Interviewer: How does a small helical binder grip a surface that mixes oily side chains with charged ones? The site lies on the helices and loops of a UspA domain-containing protein from an Actinomycetota bacterium.

The target sequence is: MTTGNEPNLNEGSPRLTTFVVGVDVSPESLYSLDLAAAIGAPHDVKLVVVHVRTHPGSLGFTPGAAGEYEKSMHEVDDLVHVEVSKRLADYSGESTVVMRDGHVGHELLDVAEEVDADLVIIGHRSHGPVRDAILGSAAASTVHHSHRSVLVAIPPRVGD

The starting minibinder is: MSKSFEERVEELRRKLEKRHERLAKEIKKDIDETEDEELKRELKKKLEEFSRYFMDKIRRLRR

Here is the predicted structure of the unmutated complex.
Amino acid sequence: MTTGNEPNLNEGSPRLTTFVVGVDVSPESLYSLDLAAAIGAPHDVKLVVVHVRTHPGSLGFTPGAAGEYEKSMHEVDDLVHVEVSKRLADYSGESTVVMRDGHVGHELLDVAEEVDADLVIIGHRSHGPVRDAILGSAAASTVHHSHRSVLVAIPPRVGD
Amino acid sequence: MSKSFEERVEELRRKLEKRHERLAKEIKKDIDETEDEELKRELKKKLEEFSRYFMDKIRRLRR
Repeated sequence: MTTGNEPNLNEGSPRLTTFVVGVDVSPESLYSLDLAAAIGAPHDVKLVVVHVRTHPGSLGFTPGAAGEYEKSMHEVDDLVHVEVSKRLADYSGESTVVMRDGHVGHELLDVAEEVDADLVIIGHRSHGPVRDAILGSAAASTVHHSHRSVLVAIPPRVGD
Repeated sequence: MSKSFEERVEELRRKLEKRHERLAKEIKKDIDETEDEELKRELKKKLEEFSRYFMDKIRRLRR
């Protein structure tokens, strides 16, 4: 007997093939990466790790100053890339790092569309050492505008 | 005793903060030499907006 309301969705069962993960140097974003790897590993999910870069802006500085600000951005990029590589050194699936410029939420969702991601993972970003932190603007924008499943990673509290 | 990620982030944050403070002074000096008072005022406002934006991004490098 086939029940009309049976939730067996083998034909439409979710497939876990590709995750998009937003990272920066914040602890929340790095926890997001660790969580994405933990969830993805059993399925050898491809991790597309997205670092959204902050540009110096459009202010017309001297050539020397502009170069120094660009160097600053590259130093942040290098720090993030090294840390991501270190954390994913033993990850069983494929991984890649993608650099984007602009608004974090918009760029994450653009990459998610390009790679047809099954899940977009982003950190909860809190204000200082606050347990009841307001959802950060990047996470809120991502959740609000996404047409895909979004996971907001929240690091577990220590010593509660 | 290898440096932790947090220590590396803090070192970079301090380096970038000092670099920005130096560069902002240089830019402000150039702006102060501008004779057009309306342009000078506009450029100072843009420098302040950029500095706030940049320092907010640097602040995201800490816990």

Designer: It has to cover the nonpolar patches without burying charges that lack partners, and it has two helices to work with. Every structure and binding effect here is computed, not measured.

Interviewer: Each candidate is built on the current lead and compared with it. What does F50I do, in the binder's second helix?

Designer: It is predicted to bind far worse. Phe50 rests against the target's Pro56, Phe61 and Tyr69, and with isoleucine no reliable complex emerges. A short, branched side chain probably cannot fill in for a flat ring among these other rings.

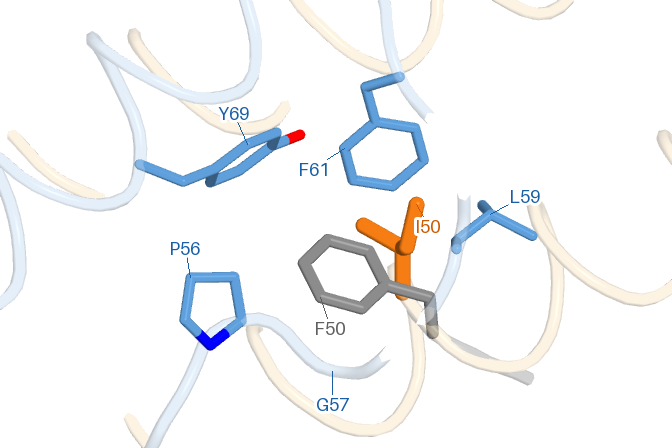
F50I on the earlier design's pose near target Pro56, Phe61 and Tyr69, with the old side chain gray, the new one orange and target residues blue. These views use one predicted model apiece and draw its polar contacts as dashes; the text counts only contacts that most of the models share.

Interviewer: And F54Y, one turn along?

Designer: This candidate is predicted to bind better and becomes the current lead. Phe54 touches the target's Tyr69 and Met73, while tyrosine keeps only Tyr69. Its hydroxyl may suit a partly polar setting, but no new hydrogen bond appears to explain the gain.

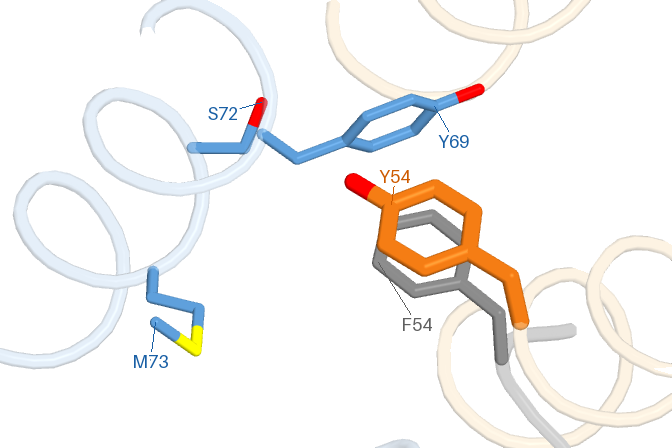
F54Y beside target Tyr69, Ser72 and Met73.

Interviewer: What about L23W+L47S+Y53L+Y54F?

Designer: Binding is predicted to be far worse, with no dependable placement. In the current lead, Leu23 meets the target's Glu68 and Tyr69, Leu47 meets its Phe61, and Tyr53 hydrogen-bonds to its Thr54 backbone. All three change while the Tyr54 hydroxyl is removed, so no single replacement can be blamed.

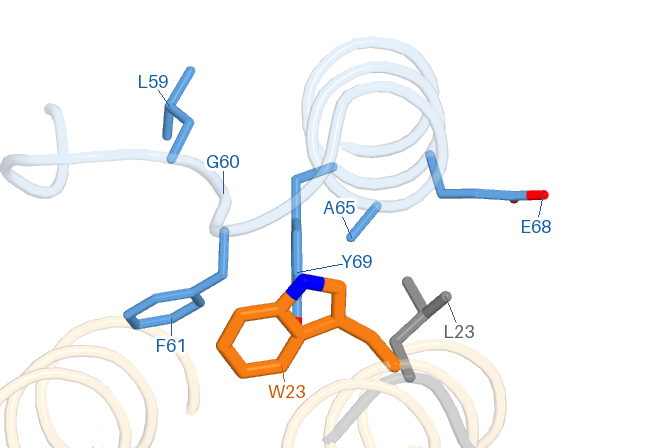
L23W on the earlier design's pose, near target Ala65, Glu68 and Tyr69.

Interviewer: How does R8L+L61Q fare?

Designer: It is predicted to bind worse. Arg8 gives up a salt bridge with the target's Glu83, and leucine lies against target Leu79 instead. The binder's Leu61 covers target Val25 and Val76, whereas the polar glutamine turns to target His127. Either loss could matter.

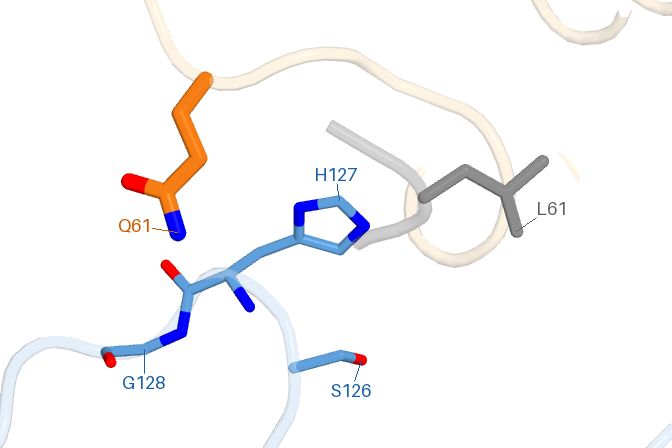
L61Q with the old binder laid onto the new pose, near target Ser126, His127 and Gly128.

Interviewer: What happens with V9A+K57M, one in each helix?

Designer: The pair is predicted to bind better and is carried forward. Val9 contacts the target's Val25 and Leu79, while alanine only grazes Leu79. Lys57 trades a hydrogen bond to target Thr54 for methionine packing against target Met73 and Val76, and the binder's Tyr54 gains a hydrogen bond to target Ser72. A flexible, uncharged chain plausibly suits that oily patch, though neither replacement is tested alone.

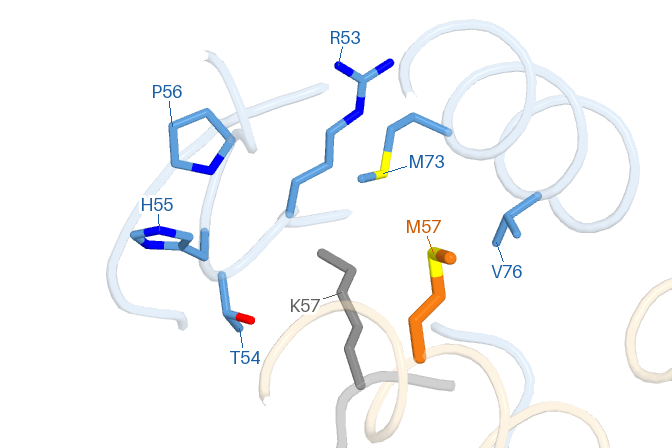
K57M among target Thr54, Met73 and Val76.

Interviewer: And I27L+K28E, in the first helix?

Designer: It is predicted to bind about the same, so the current lead stays. Leucine keeps isoleucine's contacts with the target's Phe61 and Ala65 but drops Tyr69. The binder's position 28 has no lasting target contact with either charge.

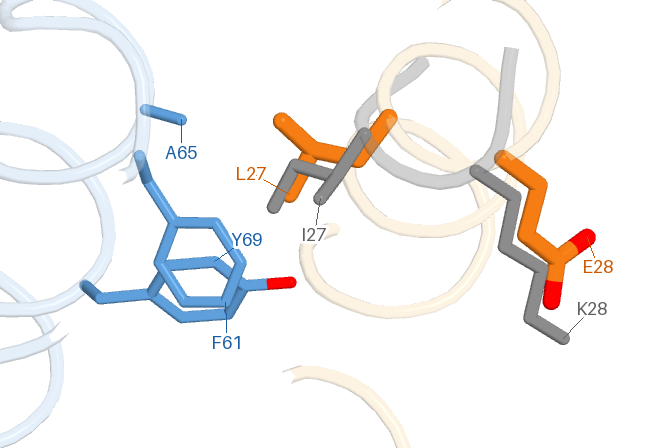
I27L+K28E with target Phe61, Ala65 and Tyr69.

Interviewer: What comes of L16V+L23Y?

Designer: This candidate is predicted to bind far worse. Leu16 lies against the target's Ser72, which the shorter valine hardly reaches. Leu23 spans target Ala65, Glu68 and Tyr69, but tyrosine keeps only Ala65. One side chain may be too short and the other too bulky.

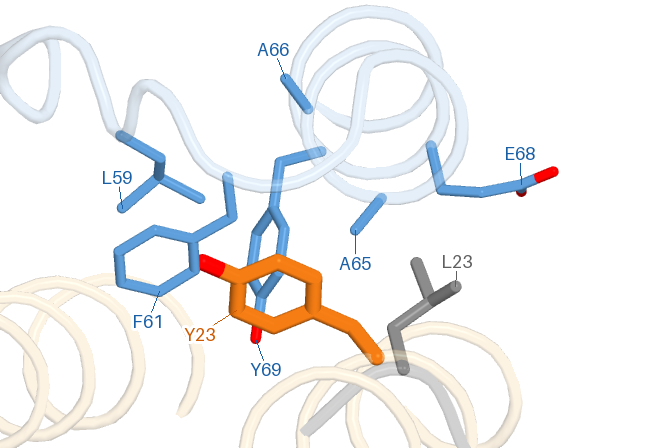
L23Y near target Ala65, Glu68 and Tyr69.

Interviewer: What about I27L+T34V+Y53P+R59D?

Designer: Together they are predicted to bind better, giving a new current lead. Tyr53 lies on the target's Thr54, His55 and Met73, whereas proline settles against its loop residues Pro56 and Leu59. Leu27 retains only target Phe61, which the binder's Ile31 and Lys46 now also touch. The binder's positions 34 and 59 make no sustained target contact before or after. A closer fit to the loop could explain the gain, even though proline usually strains a helix, but the credit belongs to the set.

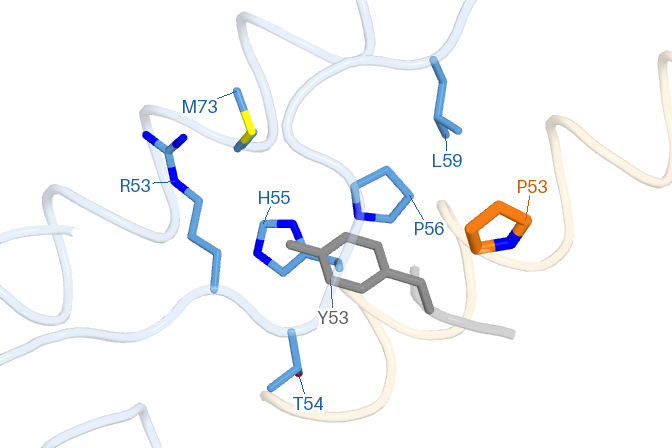
Y53P beside target Thr54, His55, Pro56, Leu59 and Met73.

Interviewer: What does R19N do, midway along the first helix?

Designer: Predicted binding is far worse. Despite the like charge of the target's Lys71 nearby, Arg19 forms salt bridges with target Glu68 and Glu75 and a hydrogen bond to Ser72 between them. Asparagine holds none of these, and the binder shifts. Both length and positive charge appear to count here.

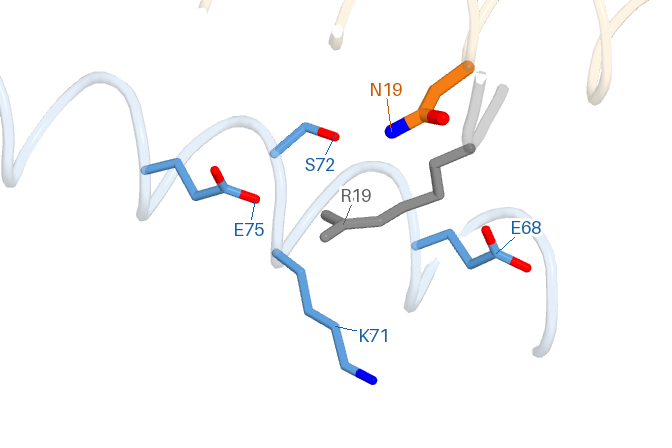
R19N facing target Glu68, Lys71, Ser72 and Glu75.

Interviewer: And F5E+R8E+R19I+K46F?

Designer: It is predicted to bind far worse, and no trustworthy pose results. Phe5 normally covers the target's Val25, Leu30 and Leu79, an unwelcoming place for a carboxylate. Glu8 would be expected to repel target Glu83, Ile19 cannot form salt bridges, and Lys46 changes beside target Phe61. These effects cannot be separated.

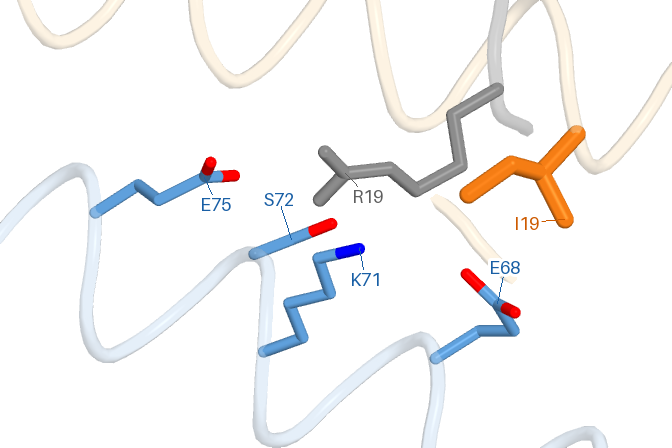
R19I on the earlier design's pose, near target Glu68, Ser72 and Glu75.

Interviewer: How about K3Y+A9Y?

Designer: That pair is predicted to bind far worse. Lys3 only brushes the target's Lys86, and Tyr3 finds no regular partner. Tyr9 reaches target Pro27, Leu79 and Glu83, well beyond alanine, but the binder moves and its Phe5 loses target Val25 and Leu79. The new ring seems to displace its neighbor, so added contact need not help.

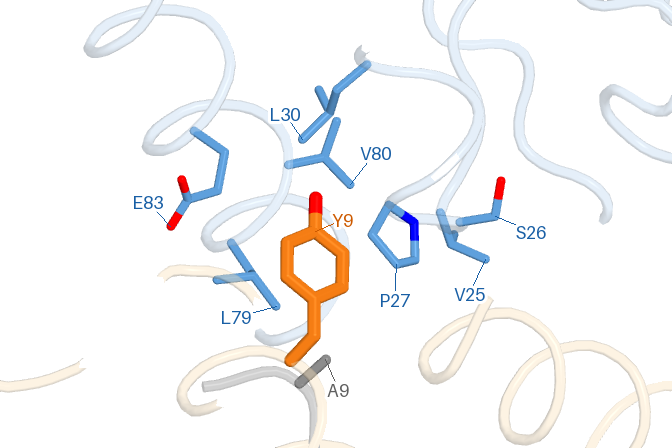
A9Y near target Val25, Pro27, Leu79 and Glu83.

Interviewer: What about L61A, near the binder's C-terminus?

Designer: On its own, it is predicted to bind far worse. Leucine spans the target's Val25 and Val76, while alanine reaches only Val25. The pose changes, and the binder's Pro53 leaves target Pro56 and Leu59. Leucine's nonpolar bulk probably helps seat the whole second helix.

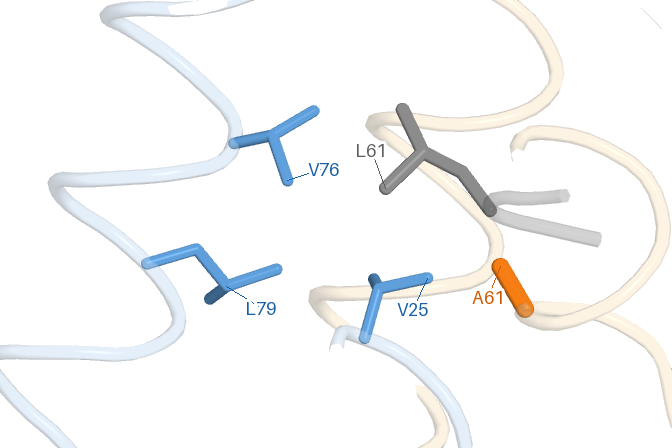
L61A beside target Val25, Val76 and Leu79.

Interviewer: What happens with F5H+L16W+L47M+L61R?

Designer: Far worse binding is predicted, without a credible complex. Histidine and arginine bring polarity where Phe5 and Leu61 share the target's Val25. Tryptophan adds bulk by target Ser72, and methionine alters the side chain against target Phe61. Any of these might contribute.

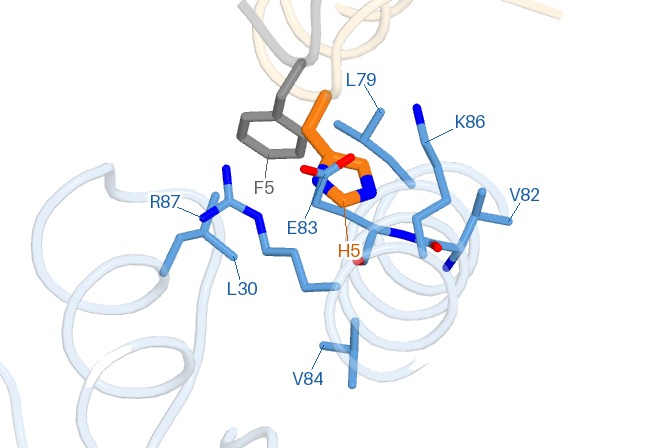
F5H on the earlier design's pose, near target Leu30, Leu79 and Glu83.

Interviewer: And R63S, at the tip of the chain?

Designer: Predicted binding is essentially unchanged, and the replacement is not kept. Arg63 just skims the target's Pro27 and serine has no persistent contact, so there seems little to lose.

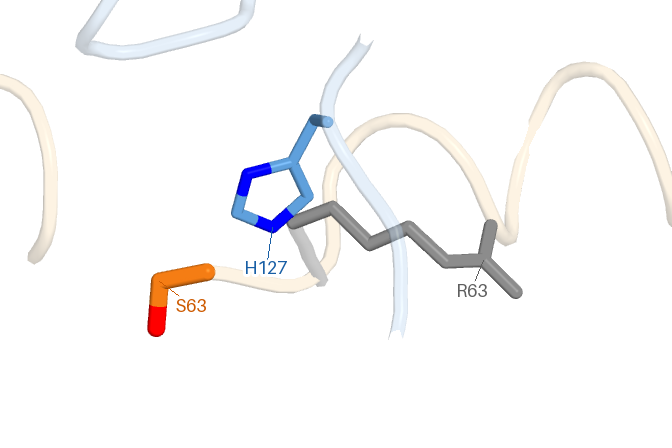
R63S with target His127.

Interviewer: What does R8Q do?

Designer: It is predicted to bind worse. Like leucine earlier, glutamine leans on the target's Leu79 and forfeits the salt bridge to its Glu83. This single replacement suggests that the charge pair is worth having, even with target Lys86 close by.

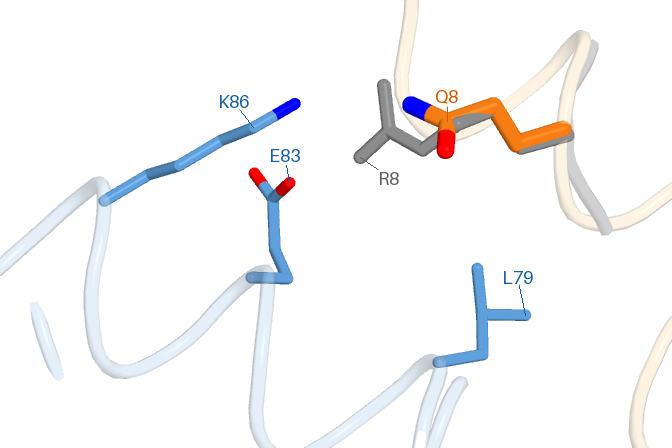
R8Q near target Leu79, Glu83 and Lys86.

Interviewer: How does A9N+L12F+L61F+R63K fare?

Designer: The candidate is predicted to bind far worse, and its placement is unresolved. Leu12 fits against the target's Glu75, Val76 and Leu79, and Leu61 shares that Val76, so two rings might crowd each other. Asn9 also brings an amide near target Leu79, while Lys63 changes a marginal contact. The cause remains uncertain.

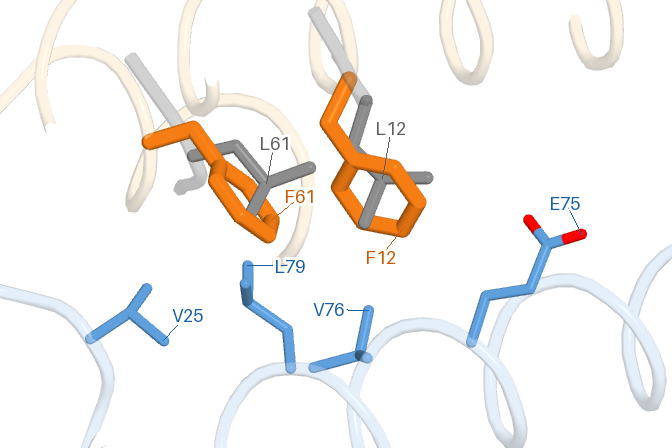
L12F+L61F around target Val25, Glu75, Val76 and Leu79.

Interviewer: What about I31K, late in the first helix?

Designer: It is predicted to bind far worse. Ile31 helps enclose the target's Phe61, but lysine makes no stable contact, and the binder's Phe50 and Pro53 both lose target Leu59. A charge apparently disrupts the nonpolar cradle around this loop.

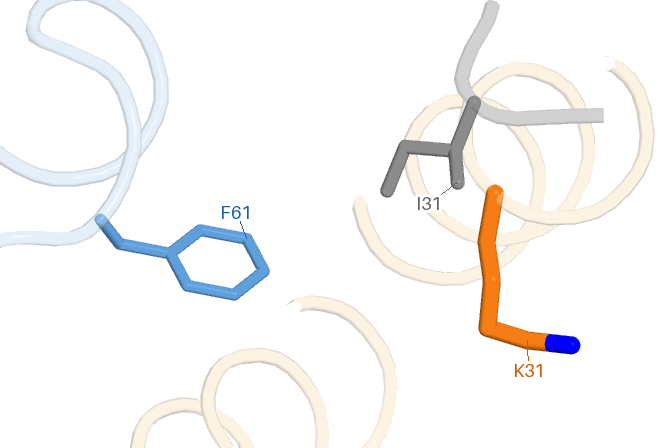
I31K beside target Phe61.

Interviewer: And L23A+R63K?

Designer: The prediction is far worse binding. Leu23 rests on the target's Ala65 and Glu68, whereas alanine meets its Tyr69, and the binder's Ile31 loses target Phe61. Lys63 makes no lasting contact. Since serine is tolerated at that tip, the shrunken side chain at 23 is the likelier cause.

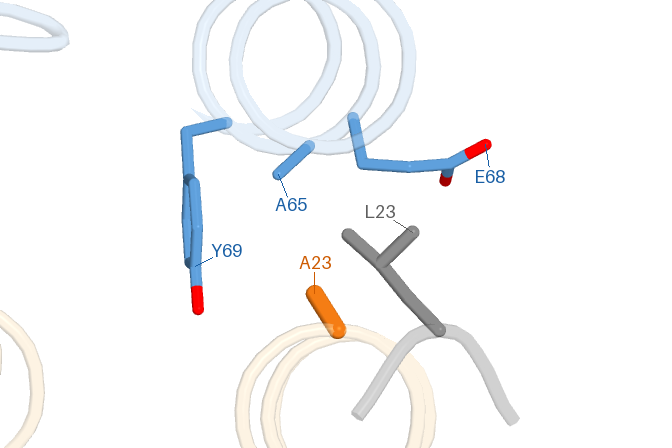
L23A near target Ala65, Glu68 and Tyr69.

Interviewer: Which design comes out best overall?

Designer: It carries V9A+I27L+T34V+Y53P+F54Y+K57M+R59D and is predicted to bind far better than the start, with a confidently modelled interface.

Its sequence is: MSKSFEERAEELRRKLEKRHERLAKELKKDIDEVEDEELKRELKKKLEEFSRPYMDMIDRLRR

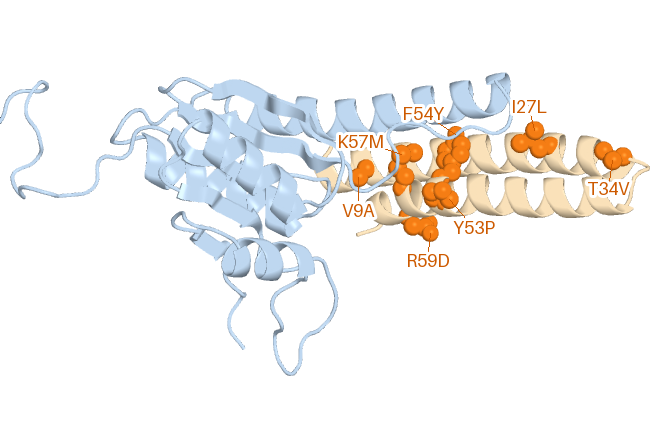
The final complex, with the target pale blue, the binder pale orange and side chains that differ from the start as orange spheres.

Interviewer: So what does this target want from a binder?

Designer: The predictions favor two nonpolar regions with well-placed charges alongside. Around the target's Phe61 loop, they favor the binder's aromatic Phe50 and aliphatic Ile31, supported by Leu27, Leu47 and Pro53. Over the target's Val25, Met73, Val76 and Leu79, they favor Phe5, Leu12, Met57 and Leu61, with a small side chain at position 9.

Along the target's helix, the binder's long, positive Arg19 pairs with Glu68 and Glu75, and its Arg8 pairs with Glu83. The binder's Tyr54 offers a hydroxyl to target Ser72, while leucines at 16 and 23 appear to be the right size, although that evidence comes from combined replacements.

The predictions argue against neutralizing Arg8 or Arg19, shrinking Phe50 or Leu61, putting charge into the nonpolar regions, and forcing large rings into positions 9 or 23.